# Designing a nanobody against a LuxR-type helix-turn-helix protein

The target is the HTH luxR-type domain-containing protein from *Slackia equolifaciens*.

Target sequence: MPPNDNQQTRSEMDKTASPKDYVDVIGARSEILAEECGLSPREAEIVALIARGRTLKSISEELYISMNTVKTHVSHVYQKCDVHTREELIGLVENTKGV

Starting nanobody (both chains are numbered sequentially): QVQLVETGGGLVQAGGSLRLSCVASGGTISDYAMGWFRQAPGKERDFVAGIYVSDGETYYQDSVKGRFTISRDNAKNTVYLQMNSLKPEDTAVYYCKASLDISPASINSEGVWGRGTLVTVSS

Folding the sequences together gives this model.
């Protein structure tokens, strides 16, 4: 049976907002964006963290990399995704079709 | 949300010095790219100096290099702009900005601005 034909299933998915059962929408959208923009695995990971609202300082601490390395990765992400600001990147992730 | 208050502006003779302070509350400056900008009468707001507080990396507009020094005091949650060898061309309202983006020099990125402090340099 094709997956998108069931209207009850869409309504049930709206109700499955428990943290454990919910698809990680930001993570999924970030993966799709990473493939579209040709991001490295590390760049994709950083995009997902930015989209979740993390500061660059907190990203550097979680990933055990320097602030200069984070800034360089983010600069490359901006170039590859043709955006210029954190807000534009977050918006691009939010507008990426995913799950 | 972080809030910023600039102090230290005033009237000074050419060749003199001033130190501006930007005190932050409601947030920790080490989370931000902190910058000083200035707006002269009839001009657009322009970048002066910036610091990425967590690693201490600094940035300066060419016209102020060697005369201005940006610094921070994490314990006081404060960023400073030491301005030496002041010229009449430095006359402007000086603004502090806090940004979550990768560069303190970006005027267009999202951020929080202070209210500004006036610096007047007389000849």
């Amino acid at each position: 049976m094709p997956p998108n034909d069931n209207q009850q299933t869409r309504s049930e998915m709206d109700k499955t907002a428990s943290p454990k059962d919910y698809v990680d929408v930001i993570g999924a959208r970030s993966e799709i964006l990473a493939e579209e923009c040709g991001l490295s695995p590390r760049e994709a990971e950083i995009v997902a963290l930015i989209a979740r609202g993390r500061t660059l300082k907190s990203i550097s601490e979680e990933l055990y990399i320097s602030m200069n390395t984070v800034k360089t990765h983010v600069s490359h992400v901006y170039q590859k995704c043709d955006v210029h600001t954190r807000e534009e990147l977050i918006g691009l992730v939010e507008n990426t079709k995913g799950v | 949300q972080v809030q910023l208050v600039e102090t230290g502006g005033g009237l000074v003779q050419a060749g003199g010095s001033l130190r501006l302070s930007c005190v932050a509350s409601g947030g920790t400056i080490s989370d931000y790219a902190m910058g000083w900008f200035r707006q002269a009468p009839g001009k657009e707001r322009d970048f002066v100096a910036g610091i990425y507080v967590s690693d201490g990396e600094t940035y300066y507009q060419d016209s102020v290099k060697g005369r201005f020094t940006i610094s921070r005091d994490n314990a006081k949650n404060t960023v400073y702009l030491q301005m030496n060898s002041l010229k009449p061309e430095d006359t402007a309202v000086y603004y502090c900005k806090a940004s979550l983006d990768i560069s303190p020099a970006s005027i267009n990125s999202e951020g929080v601005w202070g209210r500004g402090t006036l610096v007047t340099v007389s000849s």

Every structure and outcome here is a computed prediction, and no binding was measured.

## D55R and L100T

Would changing the nanobody with D55R and L100T tighten or loosen its grip on the target?

Loosen it greatly, the prediction says. In the template, meaning the best design so far, CDR2 residue D55 rests against target M67 and forms a salt bridge with target K71. L100, in CDR3, lies against target T55 and R86. The variant has no reliable pose. Arginine would face a like charge in K71, and threonine offers less nonpolar surface than leucine, so either change could be responsible.

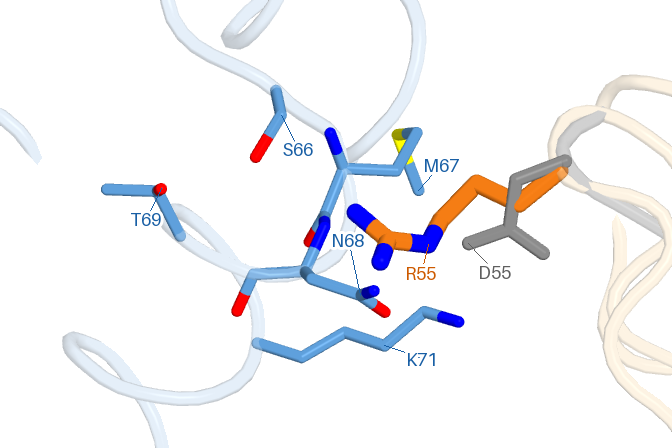
D55R overlaid on the template's pose near target M67, N68 and K71, with the old side chain gray, the new one orange and target residues blue. These views use one predicted model apiece and draw its polar contacts as dashes; the description keeps to bonds found in a majority of the models.

## I102V

Does I102V reduce binding to the target?

No, it is predicted to increase it. CDR3 residue I102 sits among the target's helical residues L56, K71, V74, S75 and Y78. Valine, a methylene smaller, gives up S75 and keeps the rest, while binder Y52 now reaches target L56. This largely nonpolar patch may accommodate the smaller branched side chain more comfortably. V102 joins the template.

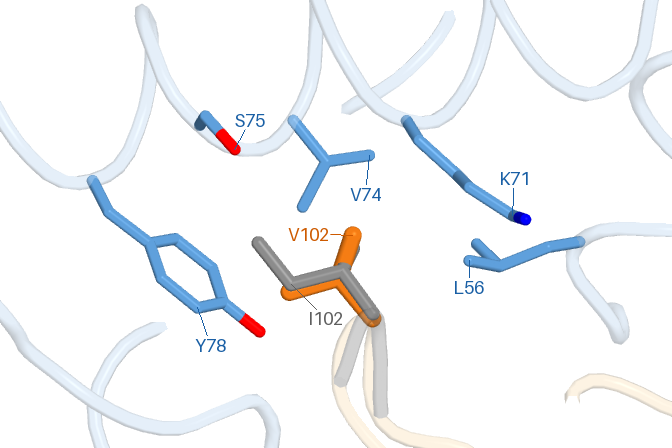
I102V among target L56, K71, V74, S75 and Y78.

## L100F and D101G

What binding outcome is expected from L100F with D101G, relative to the template?

Binding is likely to be severely impaired. Besides L100's contacts with target T55 and R86, this pair puts at stake CDR3 residue D101, which hydrogen-bonds to target Y78 and the backbone of R86 and nestles against Y78, T85 and R86. The variant cannot be placed with confidence. Glycine has no side chain to make such bonds and may slacken the loop, although the bulkier phenylalanine could also interfere.

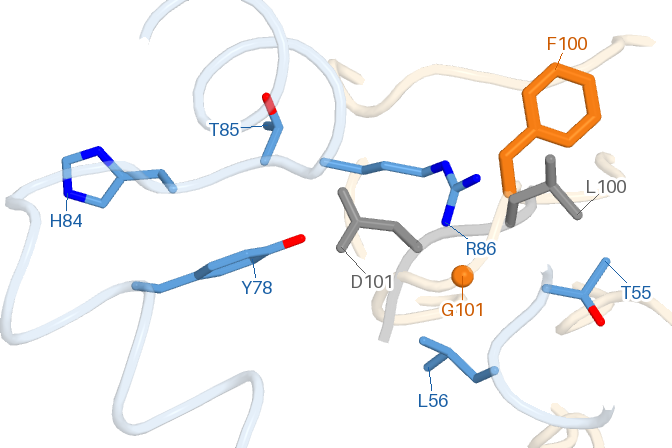
L100F and D101G overlaid on the template's pose near target T55, Y78, T85 and R86.

## Y52F

How would you characterise the effect of Y52F on binding?

Favourable: modelled binding improves. In CDR2, Y52 lies against target L56, M67 and K71, and phenylalanine touches the same residues. Elsewhere, binder L100 loses contact with target T55. The tyrosine hydroxyl has no evident bonding partner on the target, so a plain ring may better suit these nonpolar side chains and the hydrocarbon stem of the lysine. F52 is carried forward.

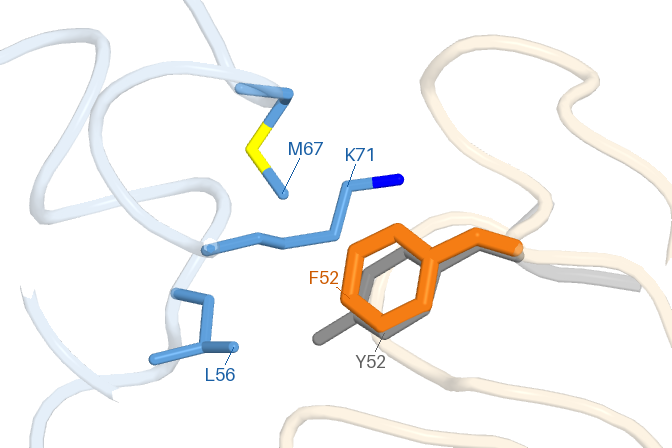
Y52F beside target L56, M67 and K71.

## S109R

Would the S109R variant outcompete the template for the target?

No, it is predicted to lose by a wide margin. CDR3 residue S109 only grazes target T85 and E87. Arginine settles against E87, but forms no salt bridge despite the opposite charge. Binder D101 is no longer near the like charge of E87, yet binder E110 loses its backbone hydrogen bond to that residue. The large side chain may disturb the loop's fit at a cost that outweighs any electrostatic benefit.

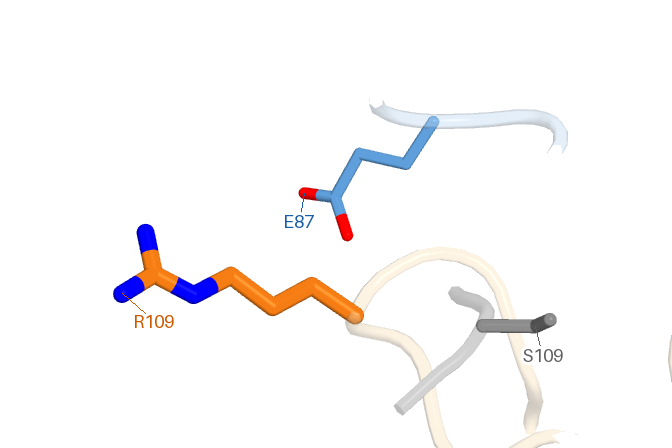
S109R beside target E87, with the old binder overlaid on the new pose.

## E57D

Does the E57D variant gain or lose affinity for the target?

Neither; predicted affinity is about the same. CDR2 residue E57 forms a salt bridge with target K71, and the shorter aspartate preserves it. Binder S109 also comes to rest on target T85. Charge appears to matter more than reach at position 57. The template keeps E57.

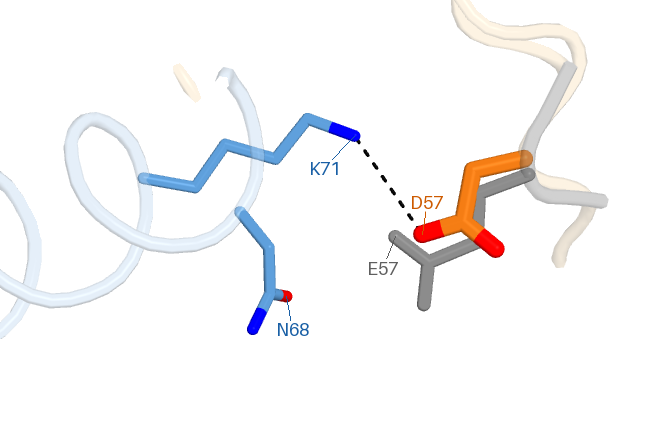
E57D near target N68 and K71.

## S54E and D101Q

Would S54E with D101Q tighten or loosen the grip on the target?

The model expects a far looser grip. In the template, CDR2 residue S54 touches target K57, and D101 bonds to target Y78 and the R86 backbone while lying near the like charge of E87. No dependable pose emerges for the variant. A glutamate by K57 and a neutral residue by E87 both look reasonable on charge alone, but both are longer than the residues they replace. Glutamine may miss the aspartate's bonding geometry, though its effect cannot be separated from that of S54E.

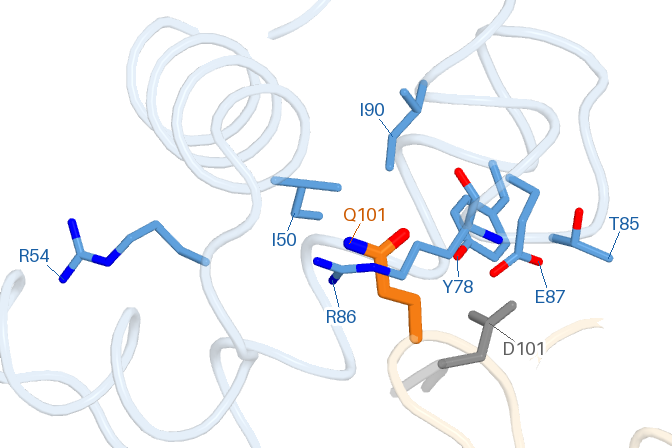
D101Q overlaid on the template's pose near target Y78, T85, R86 and E87.

## D55E

Does D55E reduce binding to the target?

Yes, the computed reduction is large. Binder D55 touches target M67 and pairs with K71. Glutamate stays against M67 and gains a hydrogen bond to its backbone, but the salt bridge is gone. Binder S109's added contact with target T85 does not compensate. The extra methylene probably carries the carboxylate out of position for K71, so length seems to matter here in a way it does not at binder position 57.

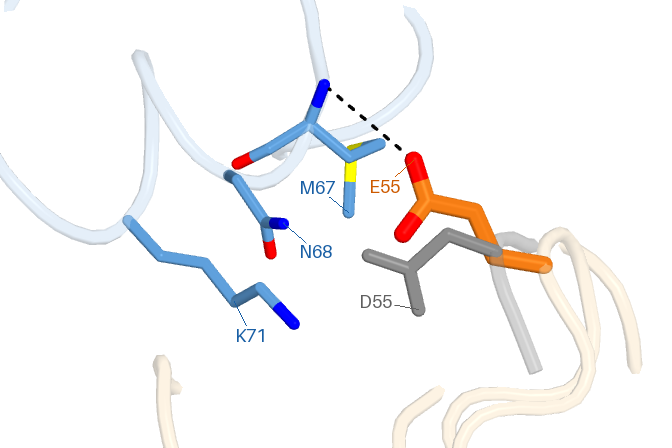
D55E near target M67, N68 and K71.

## S30D and N108R

Relative to the template, what binding outcome is expected from S30D with N108R?

Binding is likely to improve. CDR1 residue S30 hydrogen-bonds to target K57, whereas aspartate only brushes it. In CDR3, position 108 skims target T85 as either asparagine or arginine. These contacts do not explain the gain. Longer-range attraction might, with D30 near target K57 and R108 toward the acidic E87 and E88, but neither change is tested alone. Both enter the template.

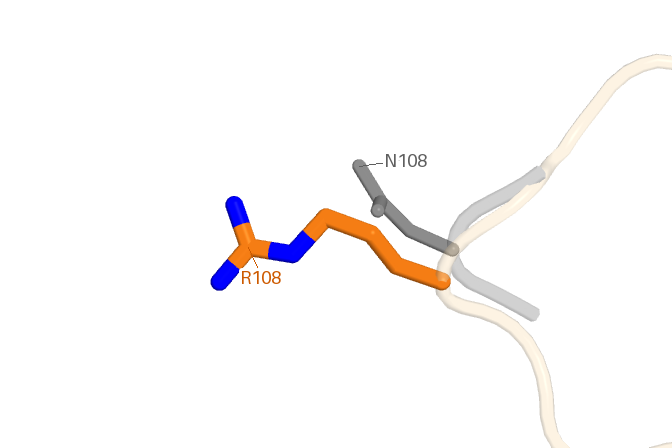
N108R, with no target residue close enough to be drawn.

## E57D alongside D30 and R108

How does E57D affect binding in this updated template?

It is neutral: predicted binding is essentially unaltered. Glutamate and aspartate again each form the salt bridge with target K71, supporting the idea that either acid serves at this position. E57 stays.

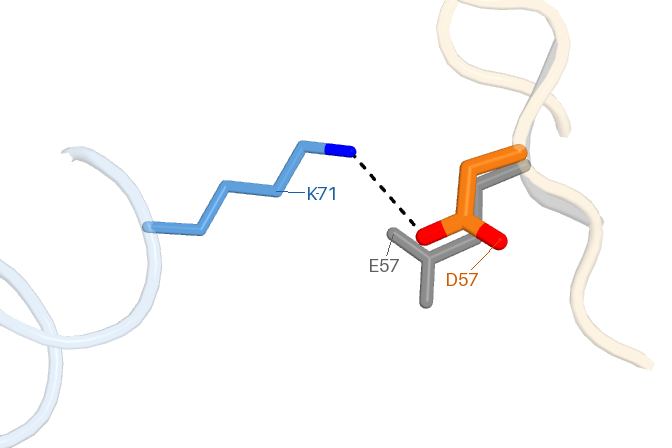
E57D beside target K71.

## F52G and D101E

Would a variant with F52G and D101E outcompete the template?

No, the prediction puts it far behind. In the template, F52 covers target L56 and K71, and D101 holds target Y78 and the R86 backbone. The model finds no convincing pose for the variant. Glycine removes the ring entirely, while glutamate keeps the charge at 101 but extends its reach. Lost packing, misplaced hydrogen bonds or both could account for the result.

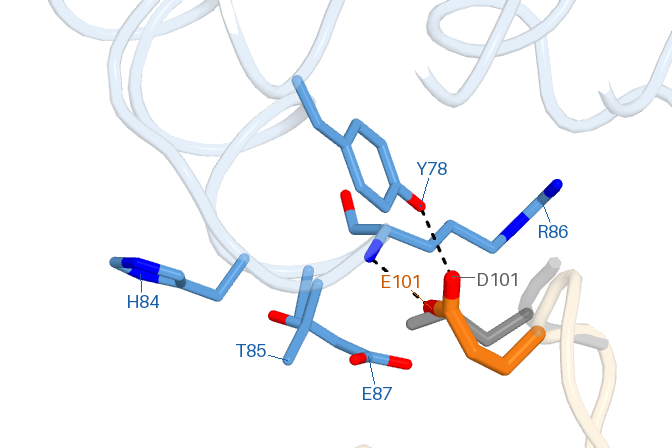
D101E near target Y78, T85, R86 and E87.

## L100E and S106R

Do L100E and S106R together gain or lose affinity for the target?

They lose a great deal of predicted affinity. Binder L100 leans on target R86, while CDR3 residue S106 hardly reaches target T85. The variant's placement is too uncertain to assign contacts. Glutamate might seem a natural partner for R86, but leucine may be valued for its nonpolar contact with the arginine's stem. The bulk and charge added at 106 could equally be at fault.

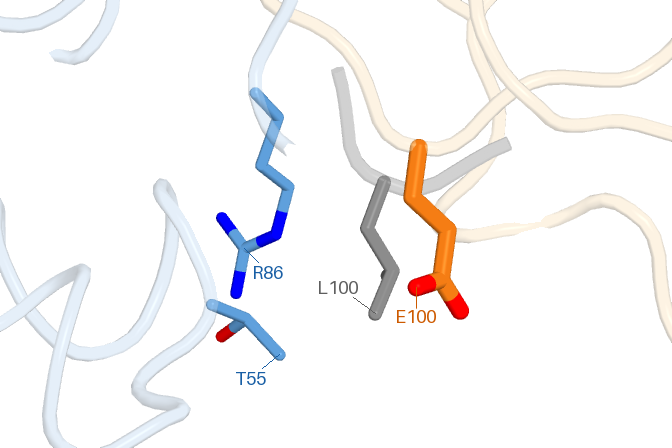
L100E near target T55 and R86.

## L100K and E110N

Would L100K with E110N tighten or loosen the grip?

Loosen it markedly, according to the model. Lysine keeps leucine's contact with target R86 and adds target T55. In CDR3, asparagine retains E110's packing and backbone hydrogen bond with target E87 while removing a like-charge pairing. The contacts therefore offer little explanation. A positive lysine beside R86 may be unfavourable, but E110N cannot be ruled out.

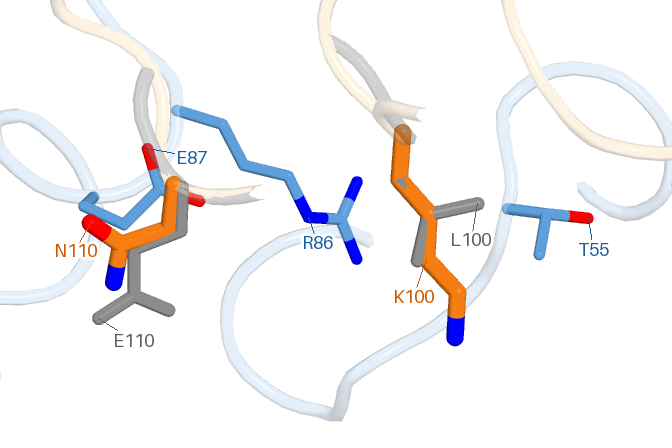
L100K and E110N near target T55, R86 and E87.

## F52Y and E110P

Do F52Y and E110P together reduce binding to the target?

Yes, modelled binding falls sharply. Binder F52 touches target L56 and K71, whereas the restored tyrosine touches only K71. Proline still rests on target E87 but loses E110's backbone hydrogen bond to it, consistent with proline's lack of a backbone NH. Tyrosine has already compared unfavourably with phenylalanine, so both changes may contribute.

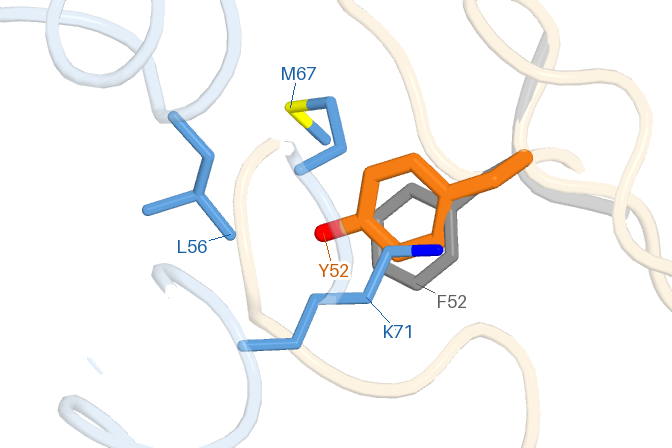
F52Y near target L56, M67 and K71.

## F52L

What is the expected binding outcome of F52L relative to the template?

Binding is likely to be much weaker. The ring of binder F52 lies against target L56 and K71, and with leucine there is no longer a trustworthy pose. Because this change is made alone, it suggests that hydrophobicity is not enough. Both tyrosine and phenylalanine support a complex, so the site seems to need a broad, flat ring.

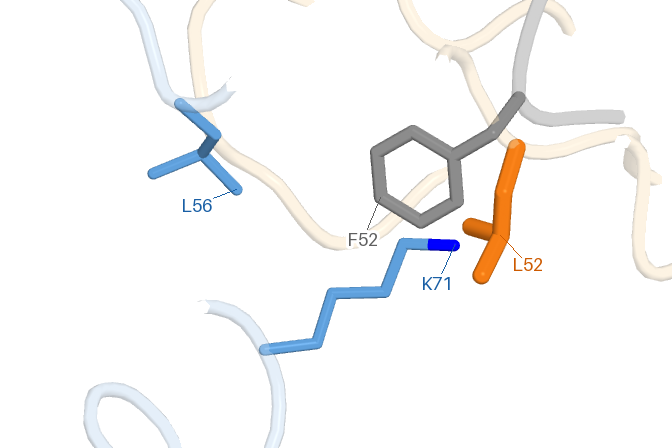
F52L overlaid on the template's pose near target L56 and K71.

## A33T and S103N

How would you describe the effect of A33T with S103N on binding?

Favourable: binding is predicted to improve. Neither position 33 in CDR1 nor 103 in CDR3 touches the target consistently, before or after. Elsewhere, binder L100 regains target T55 and binder S109 settles on target T85. Packing is lost between binder F52 and target L56, binder D55 and target M67, and binder D101 and target R86. This mixed exchange gives no clear explanation, though an indirect effect on loop shape is possible. Both changes are kept, with neither credited alone.

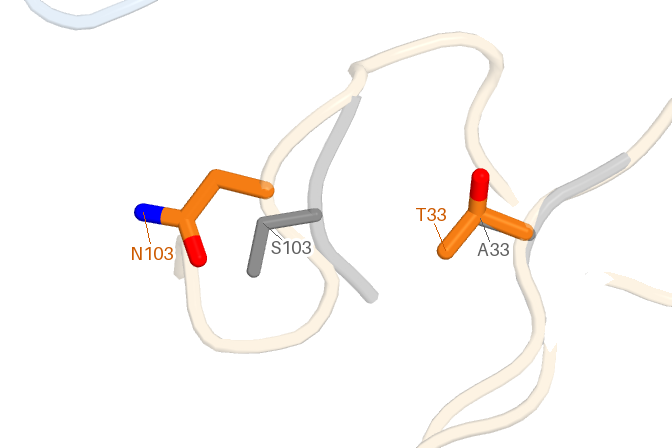
A33T and S103N, with no target residue close enough to be drawn.

## D55Y and Y59H

Would a variant with D55Y and Y59H outcompete the template?

No, it is expected to fall well short. Tyrosine at 55 gives up the salt bridge with target K71 and merely brushes target M67 and N68. In CDR2, Y59's faint contact with K71 disappears with histidine. Farther away, binder D31 loses its hydrogen bond to target T55 and its packing against K57, and binder V102 leaves target Y78. Losing the salt bridge is a plausible cause, as with D55E, although Y59H may contribute.

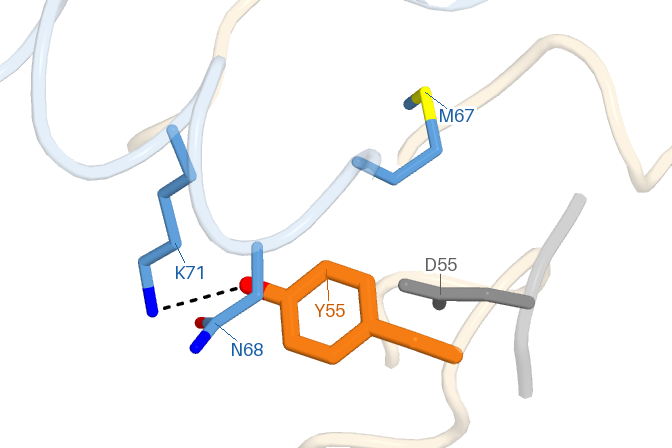
D55Y near target M67, N68 and K71.

## What this target wants from a binder

The best design carries S30D, A33T, Y52F, I102V, S103N and N108R. It has a confidently modelled interface and is predicted to bind far better than the starting nanobody.

Final sequence: QVQLVETGGGLVQAGGSLRLSCVASGGTIDDYTMGWFRQAPGKERDFVAGIFVSDGETYYQDSVKGRFTISRDNAKNTVYLQMNSLKPEDTAVYYCKASLDVNPASIRSEGVWGRGTLVTVSS

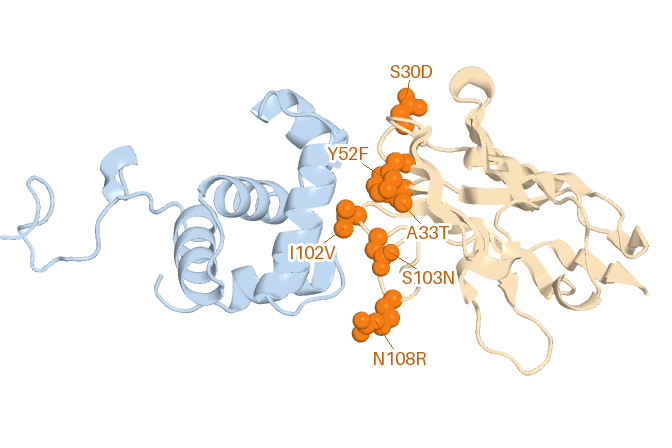
The whole final complex, with the target pale blue, the binder pale orange and the side chains that differ from the start as orange spheres.

Around target K71, the predictions favour an aromatic ring flanked by acids: phenylalanine at binder position 52, aspartate at 55, and either glutamate or aspartate at 57. For the patch formed by target L56, K71, V74 and Y78, they prefer valine to isoleucine at 102.

They also favour keeping binder D101, which bonds to target Y78 and the R86 backbone, and L100, which lies against target T55 and R86. Every variant altering either fares much worse, though always with a second change present. Serine is preferred to arginine at 109, and 110 appears to need a backbone able to bond to target E87.

At the edges of the final model, binder D31 bonds to target T55 and forms a salt bridge with K57, binder S54 also touches K57, and binder R108 pairs with target E88. Complementary charge seems welcome there, but it is no guarantee elsewhere. The predictions argue against removing the ring at 52, lengthening or replacing the aspartate at 55, crowding position 109, and putting proline at 110.